Side-chain swaps in a minibinder against PcaQ

The target was the Pca operon transcriptional activator PcaQ from Caballeronia sordidicola.

Target sequence: MIGRIPEREQAVGFTFEPLYHESQLFVVKKNHPILNGETFSLHNITDYPFVITGFQESIRQDVERFLAAQGIPLFEPTVAINNPDLGRNLLSKSDAIWCTPLGVVEQDIVAGTLVELPIDTSYLRATIGMTTRADQPLEGLNLAFAETIRVITQNLADTF

Starting binder: SIEKYFERFFKFLKNLVEIISPFSGFDGEDSEKKLKKIANKIYDQIKDSEEDKLVELPFKFKSKDGEINMILLRIFLDKEQVKILKKIYKKLNQ

Folding the sequences together gives this model.
Amino acid sequence: MIGRIPEREQAVGFTFEPLYHESQLFVVKKNHPILNGETFSLHNITDYPFVITGFQESIRQDVERFLAAQGIPLFEPTVAINNPDLGRNLLSKSDAIWCTPLGVVEQDIVAGTLVELPIDTSYLRATIGMTTRADQPLEGLNLAFAETIRVITQNLADTF
Amino acid sequence: SIEKYFERFFKFLKNLVEIISPFSGFDGEDSEKKLKKIANKIYDQIKDSEEDKLVELPFKFKSKDGEINMILLRIFLDKEQVKILKKIYKKLNQ
């Protein structure tokens, strides 16, 4: 086939293997200050730090892009975690907002200890996958991501 | 507004240190020392910057059930926030 290939740089030499999809939402602790007004304002979320479930840069970028499409600038500060119990502890002891898959916090929402913010997250789904070059399995952004995970999973974190 | 942001930010950092300390077995070091270490690490990443900066601080600790927990603290600072944070840090450490 000879012709114009609009996605040639993206398609040639790269593979993407999706691992799974996650539906996400925003939750806060019961009685969080953001809930005290008569009307929820999305712009008030920038007053609070964020907790995000998952270490993948694609997850953070998806949340950042979603908020930017809503007119919300870069969120901060953020903490990425891998353990839901840590997320519950951070929210109970602070005014942080937690962006996480529904399945992680469904029971907390039913119990009323966490409250879902009224934000339409129907377009906030994360496809978690691996992008590699066909001739170089890990390179560039994907290598940087893999190195970050390797550093976190080894005892290098205690140097902080 | 910026002052309120940094007040919430430092309160969040203090709470983070208090939350992770019992899980990690850092029993010999108090929360104030750990917070100073975090502040020093933040400063070290921004001290030579005049631009927007993403500060990343990984932490690894073992929970009470023996499971290894990891967090990644990410702090994006625009160039104005970088300037102000440098001033605050220097004033507090002179």

Every structure and binding effect described here is a computational prediction, not a measurement.

The first design swapped P22D in the binder's first helix and K34Y in its second, where neither old residue had a steady target contact. It outperformed the start in silico and became the baseline. The pose shifted, D22 formed a salt bridge with the target's K93, and Y34 lay against the target's F160. The binder's F23 also gained contacts with the target's D85 and N89. Both the charge pair and the aromatic contact could have helped.

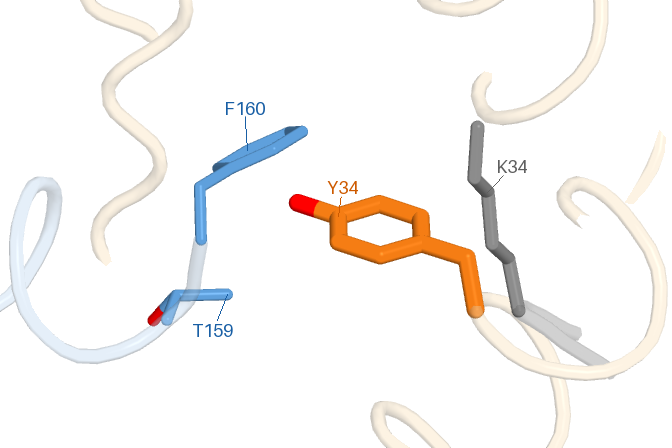
K34Y beside the target's T159 and F160, with the old side chain in gray, the new one in orange and target residues in blue. Dashes in these pictures mark polar contacts in a single prediction; the discussion ignores those that don't recur across predictions.

Next came K41Y, at a second-helix lysine with no lasting hold on the target. The ranking barely moved, so the baseline stayed. The tyrosine found no partner either, which suggests an aromatic ring adds little without a surface to rest on.

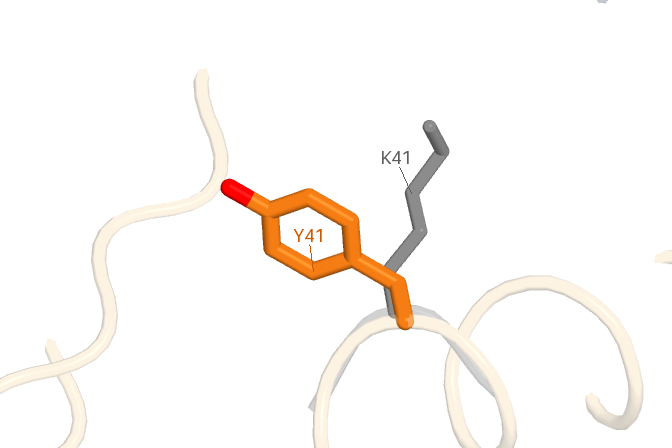
K41Y, with the old binder superimposed on the new pose and no target residue near enough to draw.

I20L and K60R were tried together. I20, in the first helix, had no regular contact, while K60, in the first strand, rested on the target's T153. This design ranked about level with the baseline and was dropped. L20 reached the target's L86, but R60 had no steady partner and the binder's F61 lost L86, so gains and losses may have cancelled.

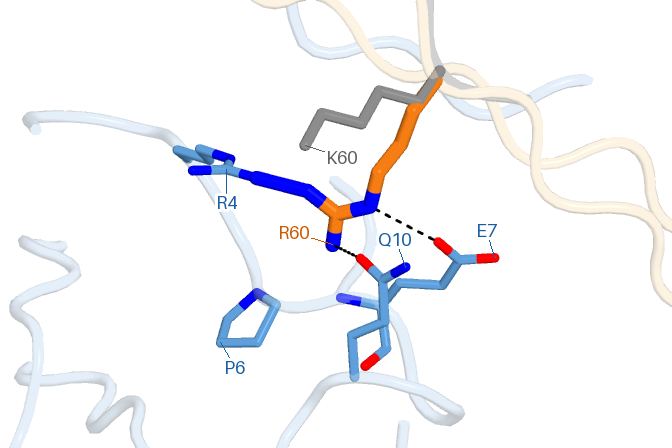
K60R with the target's R4, P6, E7 and Q10, the old binder superimposed on the new pose.

K60V replaced the same lysine, still against the target's T153. It ranked higher and was carried forward. In a shifted pose, V60 settled against the target's T148 and I152. A compact hydrophobic side chain probably suited this helical surface better than long, charged lysine or arginine.

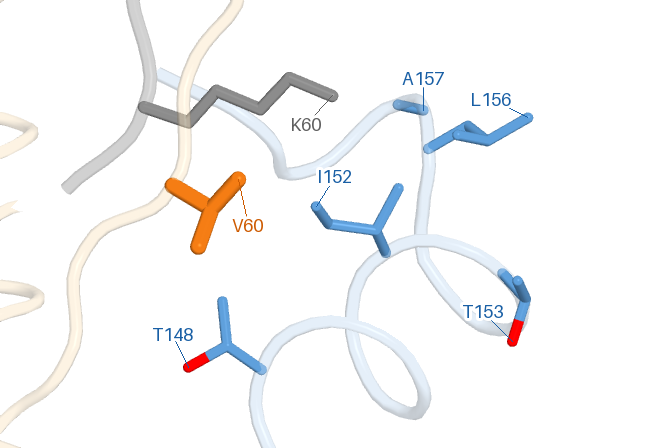
K60V among the target's T148, I152, T153, L156 and A157.

L77N changed a second-strand leucine that only grazed the target's E76. The design underperformed in silico and was discarded. N77 made no steady contact, but so small a loss hardly explains the result. The leucine may have supported the binder's own fold.

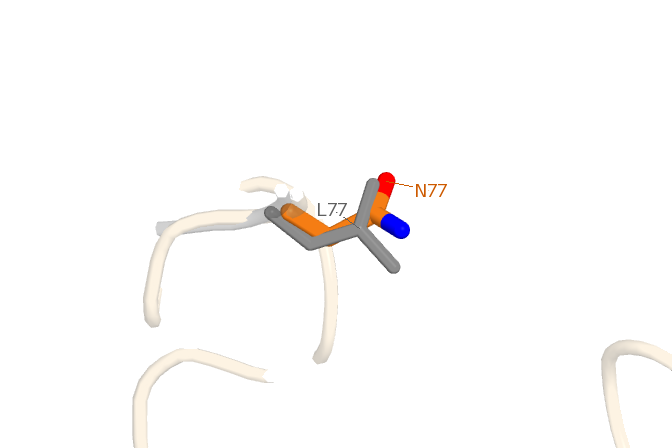
L77N, with no target residue close enough to show.

Another design paired K37N with F61H. K37, in the second helix, hydrogen-bonded to the backbone of the target's D158, and F61, in the first strand, leaned on the target's L86. It ranked far lower, leaving the baseline unchanged. Neither replacement held a contact, and the binder's Y34 came off the target's F160. Asparagine may have been too short and histidine too polar, though their effects could not be separated.

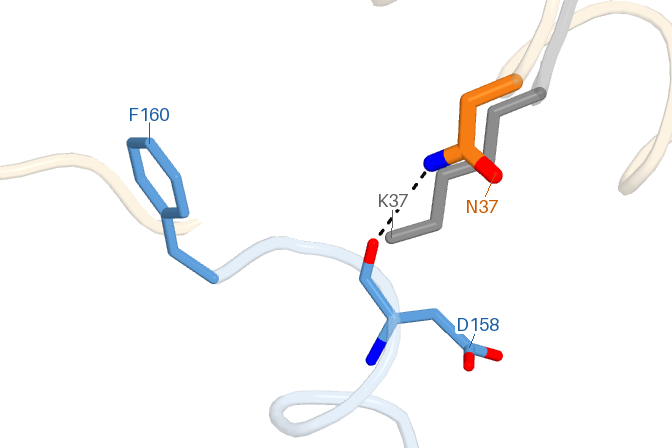
K37N near the target's D158 and F160.

I19A came with I75T. I19, in the first helix, sat against the target's N89, L90 and K93, while I75, in the second strand, brushed the target's E76 and P77. The pair outperformed the baseline in silico and replaced it. A19 kept only L90, and T75 rested on P77. Meanwhile the binder's F9, N15 and L16 gained contacts with the target's P77, S94 and L90, respectively. Less bulk may have let the helix sit closer, although neither swap was tested alone.

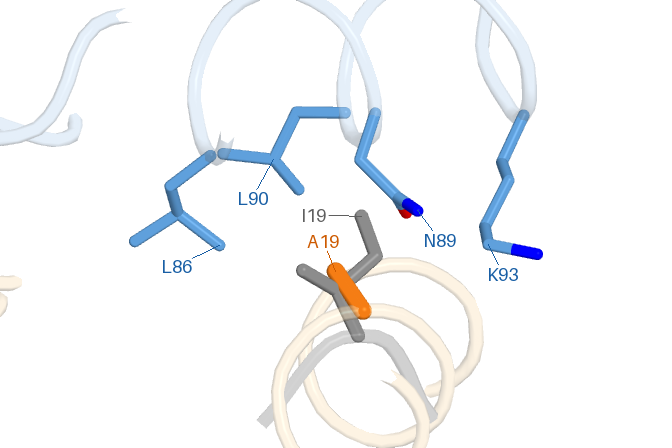
I19A facing the target's L86, N89, L90 and K93.

F23H and L73I followed. F23, in the first helix, covered the target's D85, L86 and N89, and L73, in the second strand, lightly touched the target's P77, T78 and V79. The ranking was essentially unchanged, and neither swap was kept. H23 retained those neighbours and added hydrogen bonds to N89 and the D85 backbone, while I73 remained marginal. This partly polar patch seemed to tolerate a polar side chain.

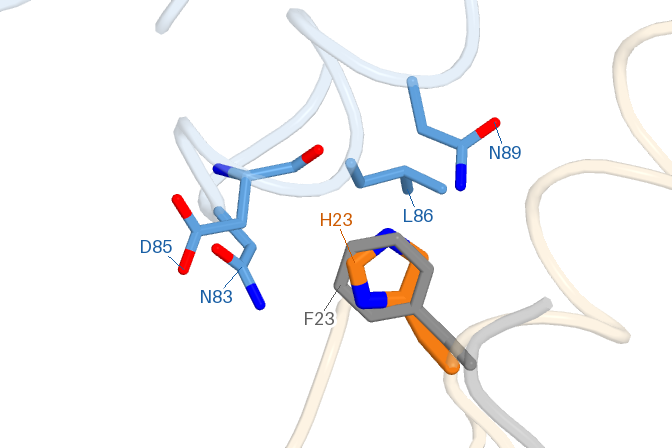
F23H beside the target's N83, D85, L86 and N89.

R8K was combined with M70Q. R8, in the first helix, touched the target's D47 and hydrogen-bonded to its backbone, while M70, in the second strand, contacted the target's F55 and I152. The design ranked much like the baseline, which stood. K8 instead bonded to the backbone of the target's T46 and E76 and touched P49. Q70 kept F55 but lost I152. Flexible replacements apparently found roughly equivalent arrangements.

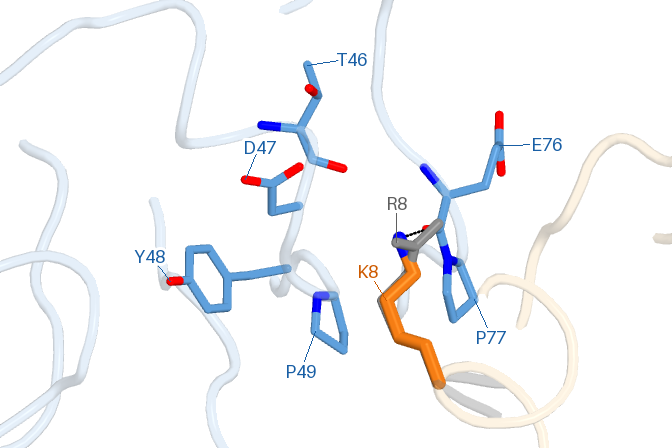
R8K with the target's T46, D47, Y48, P49, E76 and P77.

Then came A19L and I71V. A19 touched the target's L90, and I71, in the second strand, touched the target's L86. This design underperformed by a wide margin in silico and was set aside. L19 reached L86, N89 and L90, while V71 moved to the target's I81. However, the binder's N15, E18 and D22 lost interactions with the target's S94, K93 and N89, respectively. Bulk at 19 may have propped the helix away, consistent with the earlier isoleucine, but shortening I71 could also have mattered.

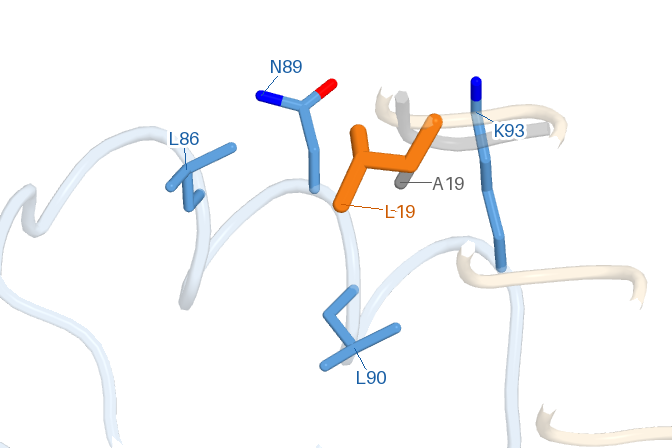
A19L against the target's L86, N89, L90 and K93.

N15Q lengthened a first-helix residue that touched the target's K93 and S94 and hydrogen-bonded to the K93 backbone. It ranked neither clearly higher nor lower and was not adopted. Q15 made the same contacts, so either amide seemed able to serve.

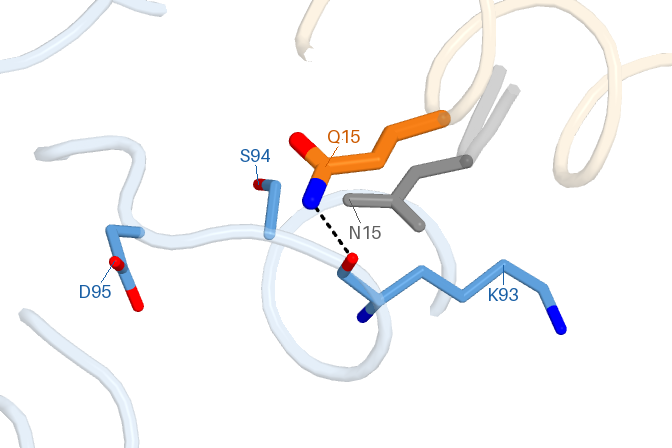
N15Q next to the target's K93, S94 and D95.

L16K was paired with L72V. L16, in the first helix, rested on the target's L90. L72, in the second strand, lay against the target's F55 and shared a backbone hydrogen bond with the target's A80. The design ranked far below the baseline and was dropped. No reliable pose emerged, so new contacts could not be read. Placing a charge against L90 and trimming the side chain at F55 were both plausible causes.

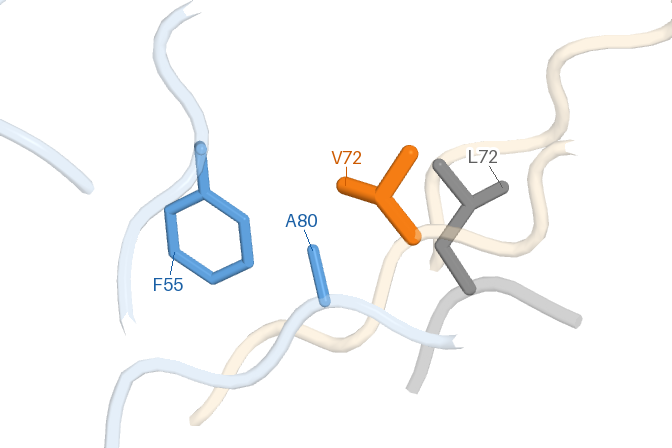
L72V with the target's F55 and A80.

K33W and K41H both changed the second helix. K33 had no steady partner, while K41 in this baseline formed a salt bridge with the target's D158. The design ranked lower and was not kept. The pose shifted and W33 reached the target's F160, but H41 touched nothing consistently. Losing the bridge may have contributed, since the earlier tyrosine was tolerated when K41 had no bridge to lose. The tryptophan could equally have disturbed the fit.

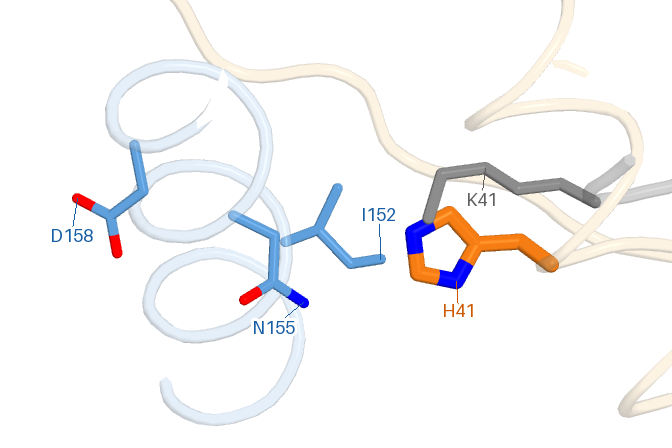
K41H near the target's I152, N155 and D158.

F23E and F76K replaced two phenylalanines. F23 lay on the target's D85, L86 and N89, and F76, in the second strand, lay on the target's E76. This design ranked higher and became the baseline. E23 kept those neighbours and hydrogen-bonded to N89. K76 stayed against E76 and made a backbone hydrogen bond with it, while the binder's A19 gained the target's N89 and K93. Polar side chains may have suited these edges, yet E23 sat near the like-charged D85 and K76 near the target's R60. Histidine had also bonded to N89 without a net gain, so the contacts explained the result only partly.

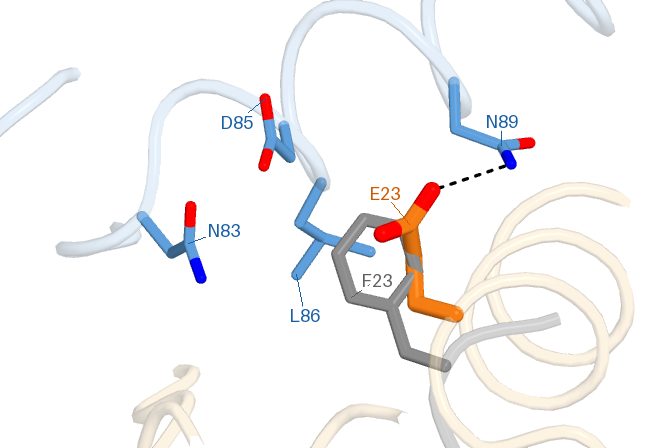
F23E beside the target's N83, D85, L86 and N89.

E56Q and P58V altered the first strand, where E56 had no steady contact and P58 touched the target's I152. The design underperformed heavily in silico, and the baseline stayed. Q56 reached the target's L156 and V58 kept I152, but the binder's V60 lost both, and Y34 lost the target's F160. Removing proline's rigidity or glutamate's charge may have repositioned the strand.

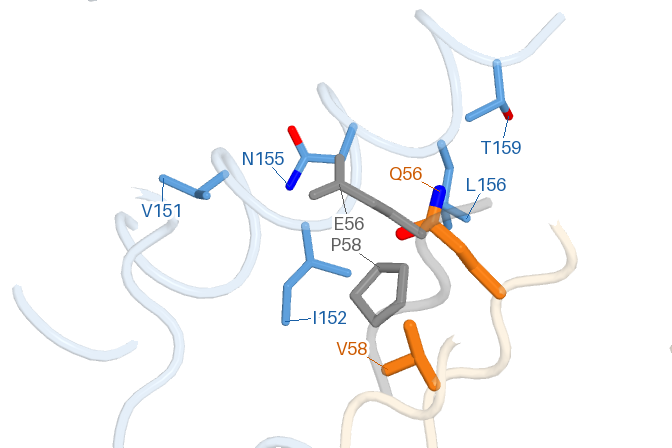
P58V and E56Q with the target's V151, I152, N155, L156 and T159.

The best design overall carried I19A, P22D, F23E, K34Y, K60V, I75T and F76K. It ranked far higher than the start, with a confidently predicted interface.

Final binder: SIEKYFERFFKFLKNLVEAISDESGFDGEDSEKYLKKIANKIYDQIKDSEEDKLVELPFVFKSKDGEINMILLRTKLDKEQVKILKKIYKKLNQ

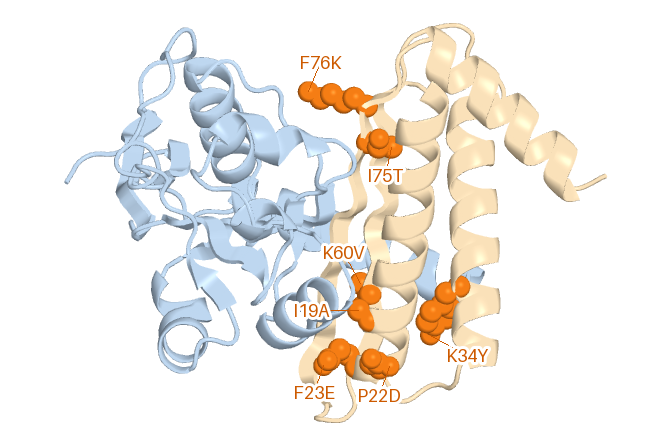
The final complex, with the target in pale blue, the binder in pale orange and side chains changed from the start as orange spheres.

For this target, the predictions favor a binder strand whose backbone pairs with the target's T78, A80 and N82 through binder positions 74, 72 and 70. Hydrophobic side chains flank it, with the binder's L72 on the target's F55 and F61 and I71 on the target's L86, while the binder's R74 forms a salt bridge with the target's E57.

Along the first helix, the favored pattern puts F12 and L16 against the target's L90, a small residue at 19, an amide at 15 and an acid at 22 facing the target's K93. Positions 23 and 76 accept polar side chains. Near the target's I152, L156 and F160, the predictions favor a compact hydrophobic residue at binder position 60, the clearest single-swap gain, along with P58, an aromatic at 34 and lysine at 37.

They argue against replacing L77 with asparagine and, less certainly because those swaps came in pairs, against bulk at 19, polar residues at 16 or 61, shorter side chains at 71 or 72, and changes that pull V60 and Y34 off the target.